# Side-chain changes in a minibinder against a Lachnospiraceae LysM protein

The starting design was a 65-residue minibinder that laid two helices against its target, a LysM domain-containing protein from Lachnospiraceae.

Target sequence: MVESIIYTVQEGDTLWKVAEKYFGSGIYWEQIYQDNLTTISNPDRIYAGQVIVINLTSINNQEEERDPNLTYYTVKPGDSLWRIALQFYGNGRYWRKINQANDNIPDPKYIYEGQVIIIPDI

Starting design: SKKKEEKERRERRISVLKNEIRILESKLSKLASGPKSKRAKNRFALYTLMLKAAKKALKKEEAKQ

Folding the sequences together gives this model.
């Protein structure tokens, strides 16, 4: 089930402002762009009168940014999943639990500074 | 050589980043078209944050070429 709005762009709008209005934060502007790739050729330039789709799957989430029961960690220089597991669990061998919780990571040897990862409860 | 090894490591990091971006975009697309639940909404916000971080990292790596 998909909830959406057909929105007519107003003078002075940007995708950032529209995201702010419907999702509570401008950082979701890329989601709007991705949902309208057939009509928006340049995400920095939308026009008054342009008709776009706003996917409301997140409208009830404007105040819900992340699951409050999850521990998130931002990777620092020199980190590995082994070192992070040692830090959080006292034993580096639990790195596999971190890898399993982060199935978006294609290769656990190549994590990078600034990467956001989930630290699961074990 | 050091120069060749550094180039190869950078290319591998770029490939891995592109793959992560593809995975995250697929996950976001599936969430956008699927059932609306609290878990799905939380995952959407999380993957959006992760996607932004991956794209930033990719841009930095590509600028070094």
């Amino acid at each position: 089930m998909v909830e959406s709005i057909i929105y007519t762009v107003q003078e002075g709008d940007t995708l950032w402002k529209v995201a702010e209005k419907y999702f509570g934060s401008g950082i979701y502007w890329e989601q709007i762009y991705q949902d309208n790739l057939t009509t928006i050729s340049n995400p920095d330039r939308i026009y008054a009168g342009q008709v776009i789709v706003i996917n409301l799957t997140s409208i009830n989430n404007q105040e819900e940014e992340r699951d409050p029961n999850l521990t998130y960690y931002t990777v620092k220089p020199g980190d590995s999943l082994w070192r992070i597991a040692l830090q959080f669990y006292g034993n580096g061998r639990y790195w596999r639990k971190i890898n399993q919780a982060n199935d978006n990571i294609p290769d656990p040897k190549y994590i990078y500074e600034g990467q956001v990862i989930i630290i699961p409860d074990i | 050589s050091k120069k060749k090894e550094e180039k190869e490591r950078r290319e591998r990091r770029i490939s891995v980043l592109k793959n992560e971006i593809r995975i995250l975009e697929s996950k976001l697309s599936k969430l956008a078209s699927g059932p609306k639940s609290k878990r799905a909404k939380n995952r959407f916000a999380l993957y959006t944050l992760m996607l932004k971080a991956a794209k930033k990292a990719l841009k930095k790596e590509e600028a070094k070429q």

On helix 1, binder E20 hydrogen-bonded to target N104, Y112 and Q115, binder R12 hydrogen-bonded to target Y110, and binder K27 formed a salt bridge with target D103. On helix 2, binder L46, L49 and M50 covered a hydrophobic patch formed by target Y72, V116 and I118.

All structures and effects here were predicted by a model, and real binding may differ. Each trial altered the best design so far, called the template, and was compared with it.

## Trial 1: L24V and A54I

Together, L24V and A54I were expected to reduce affinity greatly. Binder L24 had rested against target N104, and binder A54 had grazed target Y112, but the variant could not be placed reliably. Both new side chains are β-branched and may have suited the helices poorly.

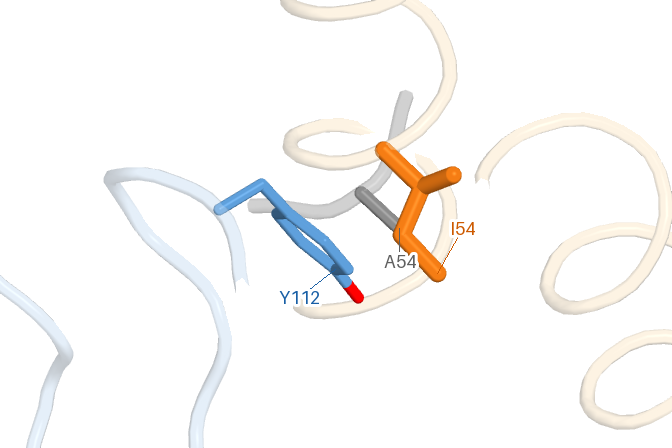
A54I beside target Y112, with the old side chain gray, the new one orange and target residues blue. These views use one predicted model apiece and draw its polar contacts as dashes; a bond that most other predictions lack is treated as absent in the text.

## Trial 2: K27Y

With K27Y in helix 1, predicted affinity fell sharply. The lysine had paired with target D103 and lain against N104. Tyrosine cannot supply that positive charge, which may explain why no dependable binding arrangement emerged.

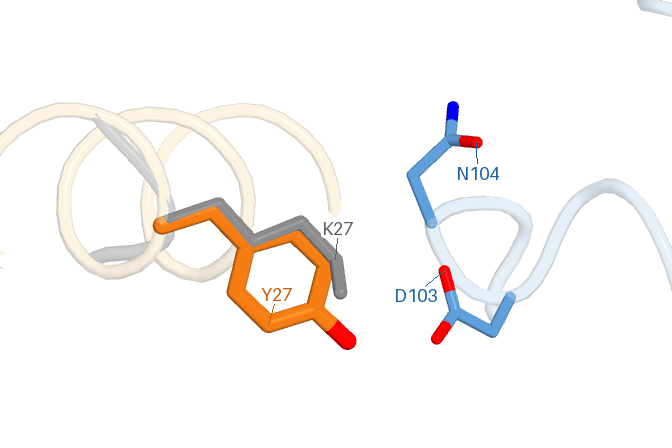
K27Y near target D103 and N104, with the variant overlaid on the earlier pose.

## Trial 3: I23L and M50I

The variant carrying I23L and M50I ranked far lower. Binder I23 had contacted target N104, and binder M50 had covered target V116 and I118. Although both changes preserved hydrophobicity, the binder's placement became uncertain, suggesting that shape mattered at one or both sites.

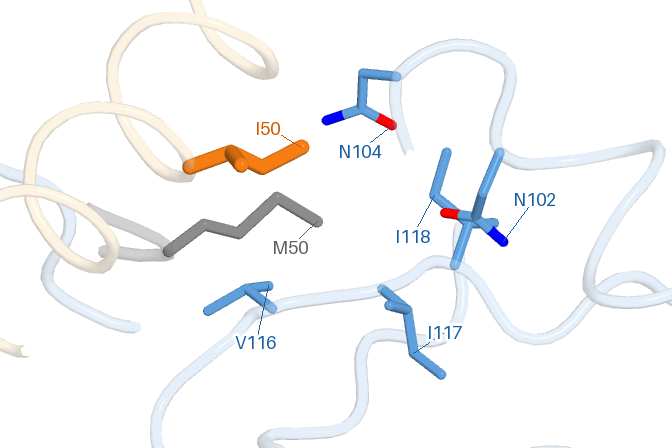
M50I among target N102, N104, V116, I117 and I118.

## Trial 4: N19A

Predicted affinity rose sharply with N19A in helix 1, and this variant became the template. Like the asparagine, the alanine lay against target P106, but the binder shifted. A proline ring offers no hydrogen-bonding partner, so a small, nonpolar, helix-favoring residue plausibly fitted it better.

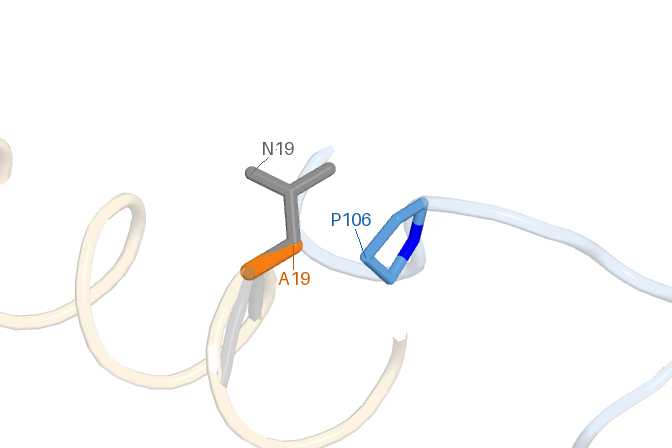
N19A beside target P106, with the old binder overlaid on the new pose.

## Trial 5: K27H and K38F

Combining K27H with K38F lowered predicted affinity substantially. As the binder moved, H27 only brushed target D103, and F38 kept no stable contact where the lysine had met target E64. Removing positive charge near these acidic residues was a likely cause, though neither change was tested alone.

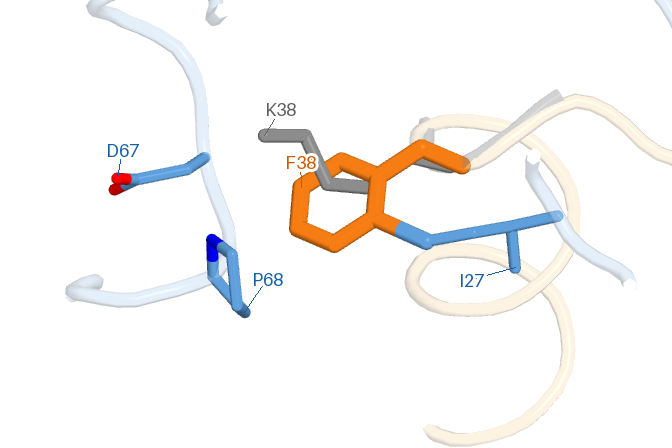
K38F with target I27, D67 and P68, the old binder overlaid on the new pose.

## Trial 6: E20N and A40L

The pair E20N and A40L ranked lower than the template. Binder N20 hydrogen-bonded to target Y112 and the N104 backbone but lost the bond to Q115. Binder L40 found no lasting partner where alanine had grazed target I27. The binder shifted, trading contacts elsewhere, and the gains apparently did not offset the losses.

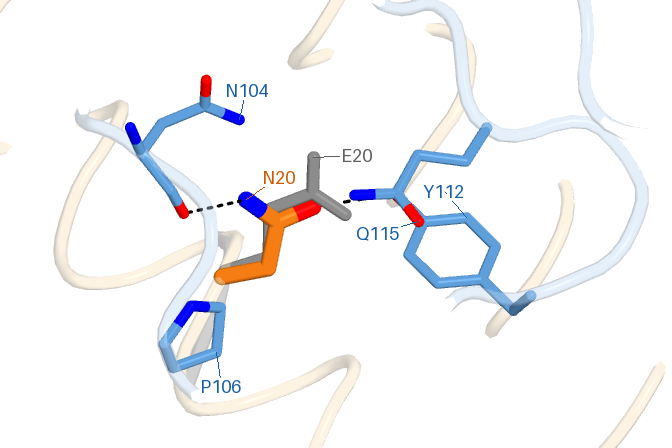
E20N among target N104, P106, Y112 and Q115, with the old binder overlaid on the new pose.

## Trial 7: V16H

V16H in helix 1 left predicted affinity about the same and was not kept. Histidine retained valine's contacts with target D107 and Y110 but not P106. In the shifted complex, binder E20 gained packing against target N104, while binder R13 and M50 left target Y110 and I118, respectively. These differences may have balanced out.

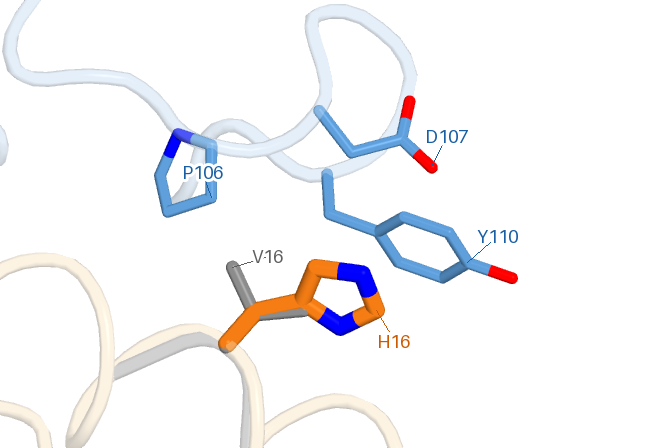
V16H near target P106, D107 and Y110, with the old binder overlaid on the new pose.

## Trial 8: V16E and K41V

A large fall in predicted affinity followed V16E and K41V, and the complex could not be modelled with confidence. Binder V16 had touched target P106, D107 and Y110, whereas binder K41 had no regular partner. Glutamate may have been repelled by target D107, or valine may have weakened helix 2.

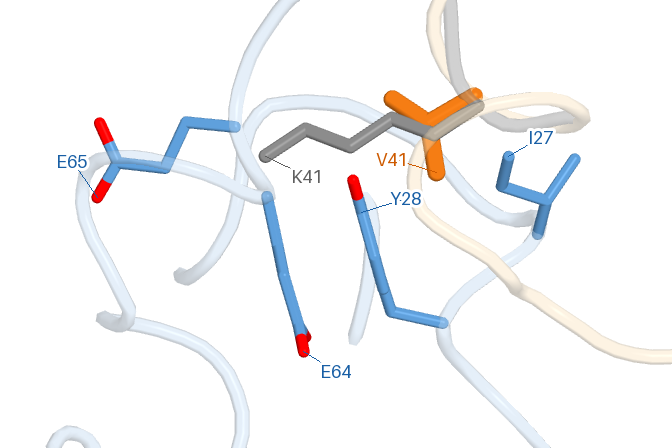
K41V with target I27, Y28, E64 and E65, the variant overlaid on the earlier pose.

## Trial 9: L17A and K41R

L17A with K41R was expected to enhance affinity, and both joined N19A in the template. Binder A17 still touched target Y112, while binder R41 formed a salt bridge with target E65 that lysine had not made. The binder resettled, losing some contacts but bringing its V16 against target Y112 and its E20 against target N104 and Q115. Either the new charge pair or the reduced bulk at position 17 could have helped.

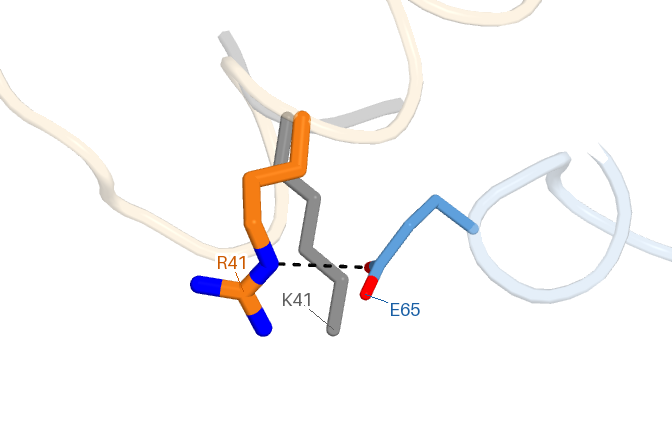
K41R beside target E65, with the old binder overlaid on the new pose.

## Trial 10: E20Y and A57K

After E20Y and A57K, the design ranked far lower and had no reliable placement. Binder E20 had hydrogen-bonded to target N104, Y112 and Q115, and binder A57 had also touched that tyrosine. Losing the carboxylate or crowding target Y112 with larger residues could each account for this.

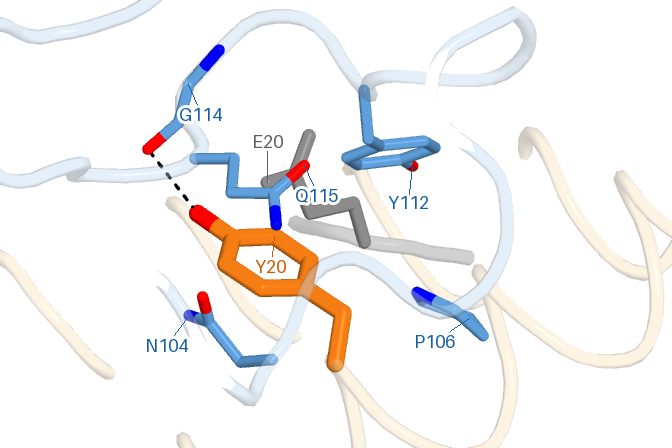
E20Y among target N104, P106, Y112, G114 and Q115.

## Trial 11: E20S and F44V

Predicted affinity fell steeply with E20S and F44V. Binder S20 bonded to the backbone of target N104 but no longer to Y112 or Q115, and binder V44 only skimmed target Q62, where phenylalanine had packed. One or both replacements were probably too short.

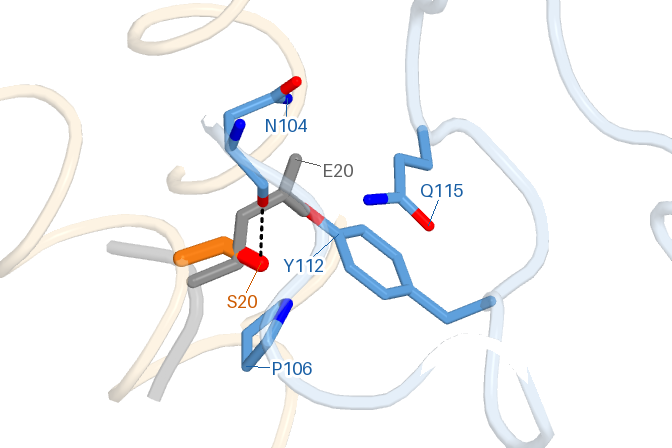
E20S among target N104, P106, Y112 and Q115.

## Trial 12: E20D and K59A

E20D and K59A together were expected to reduce affinity markedly, and the modelled complex was uncertain. Binder K59 had made no consistent contact, so position 20 was the likelier cause. Aspartate keeps the charge but is one methylene shorter, perhaps too short to span target N104, Y112 and Q115.

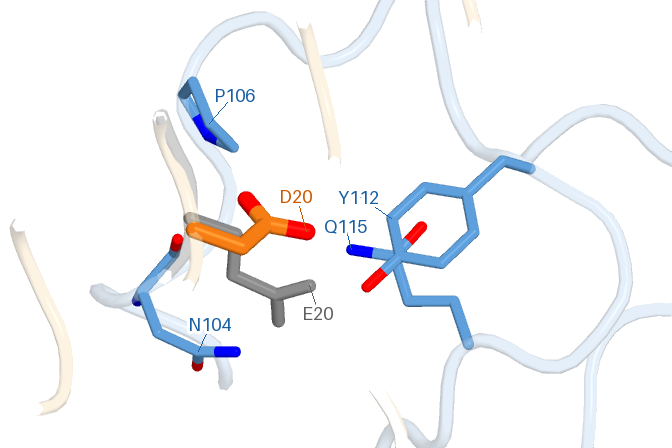
E20D near target N104, P106, Y112 and Q115, with the variant overlaid on the earlier pose.

## Trial 13: E20T

On its own, E20T ranked far lower. Threonine lost glutamate's hydrogen bonds and made only glancing contact with target N104, P106, Y112 and Q115, while binder M50 parted from target N104. This isolated change gave the clearest evidence that the site favored glutamate, probably for its reach and its ability to accept hydrogen bonds.

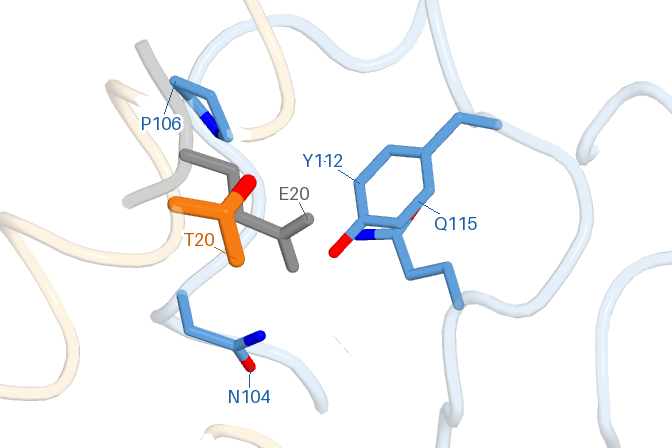
E20T among target N104, P106, Y112 and Q115.

## Trial 14: L28D

L28D in helix 1 brought a large drop in predicted affinity. The leucine had rested on target I27, and the variant found no convincing position. Placing a carboxylate against isoleucine would strip it of water without offering a polar partner, a likely penalty.

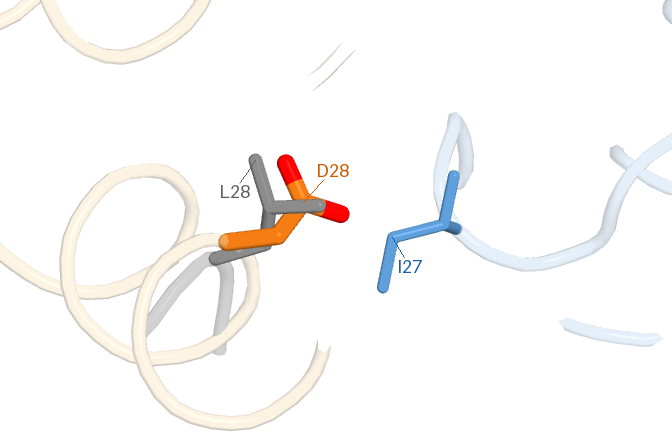
L28D beside target I27, with the variant overlaid on the earlier pose.

## Trial 15: A45V

The A45V variant ranked about level with the template, which was retained. This helix 2 alanine had touched target Q62, E65 and R66, whereas valine met only E65. Neighboring contacts also disappeared, including the salt bridge from binder R41 to target E65. The contacts did not explain the unchanged ranking.

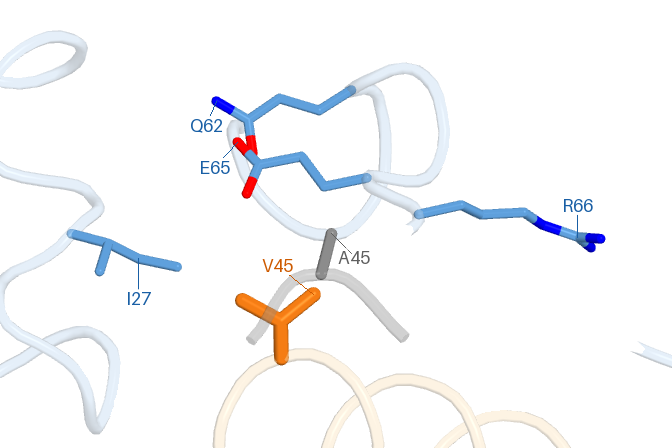
A45V among target I27, Q62, E65 and R66.

## Trial 16: R13N and T48L

With R13N and T48L, the design ranked higher and became the template. Binder N13 met target Y112, where arginine had lacked a stable partner. Binder L48 reached target I27 as well as Y28, threonine's former contact, plausibly because leucine suited this nonpolar surface. The binder shifted, bringing its K36 and F44 onto target W29 and breaking the salt bridge between its R41 and target E65. The contributions of the two changes could not be separated.

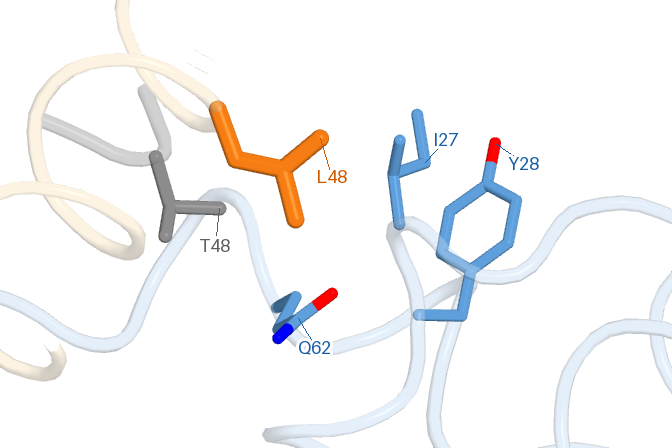
T48L near target I27, Y28 and Q62.

## Trial 17: L24F and R41K

Introducing L24F and R41K cut predicted affinity severely and left the binding geometry in doubt. Binder L24 had lain against target N104, and binder R41 against target W29. Phenylalanine may have been too bulky, or lysine may have matched the tryptophan ring less well than arginine's flat guanidinium group.

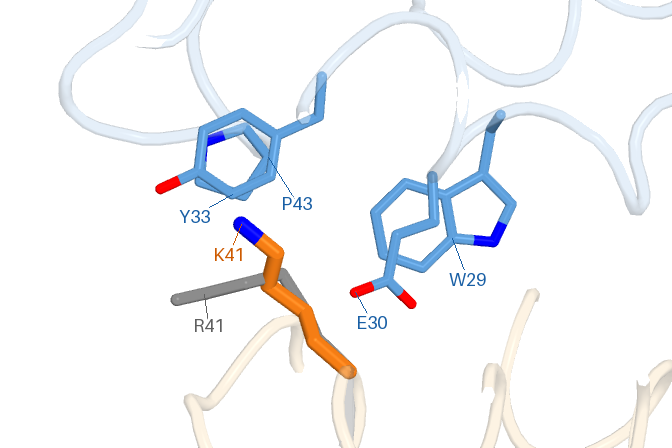
R41K with target W29, E30, Y33 and P43, the variant overlaid on the earlier pose.

## Trial 18: E20D and A57R

Paired with A57R, E20D ranked far lower, and no trustworthy complex resulted. Binder E20 had held its hydrogen bonds, and binder A57 had sat against target Y112 and G114. The shorter acid probably fell short of its partners, and arginine may have added crowding.

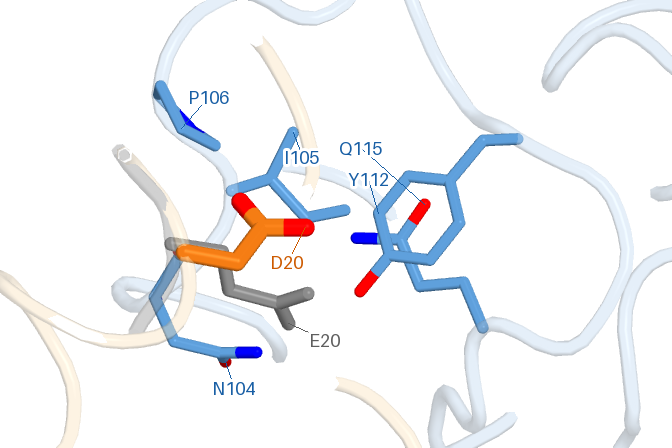
E20D near target N104, I105, P106, Y112 and Q115, with the variant overlaid on the earlier pose.

## The design with R13N, L17A, N19A, K41R and T48L

The template from trial 16 was the best overall. It ranked far higher than the starting design, and its interface was predicted with confidence.

Final design: SKKKEEKERRERNISVAKAEIRILESKLSKLASGPKSKRARNRFALYLLMLKAAKKALKKEEAKQ

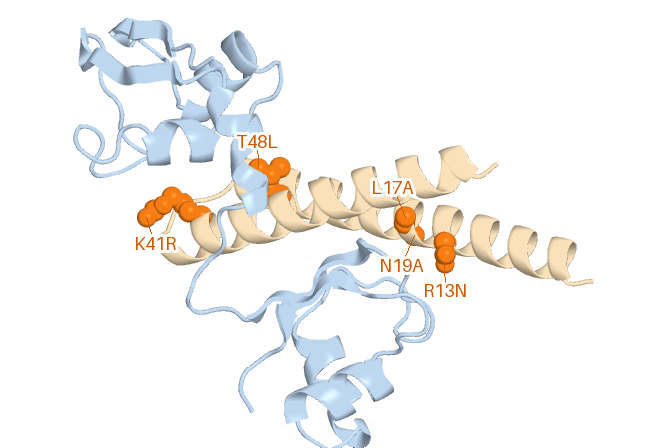
The final complex, with the target pale blue, the binder pale orange and side chains that differ from the start as orange spheres.

Above all, the predictions favored glutamate at binder position 20, hydrogen-bonded to target N104, Y112 and Q115. Every variant that replaced it ranked lower. They also favored lysine at binder 27 opposite target D103, alanine at binder 19 against target P106, and leucine over aspartate at binder 28.

On helix 2, the favored design set hydrophobic binder L46, L49, M50 and A53 against target Y72 and V116 to I118, and aromatic binder F44 against target W16 and W29. Binder A17 with R41, and N13 with L48, were supported as pairs.

The predictions argued against shortening binder E20, removing the charge of binder K27, or placing an acid against target I27. Less certainly, since the evidence came from paired changes, they favored keeping leucine at binder 24 and avoiding large side chains at binder 54 and 57, near target Y112.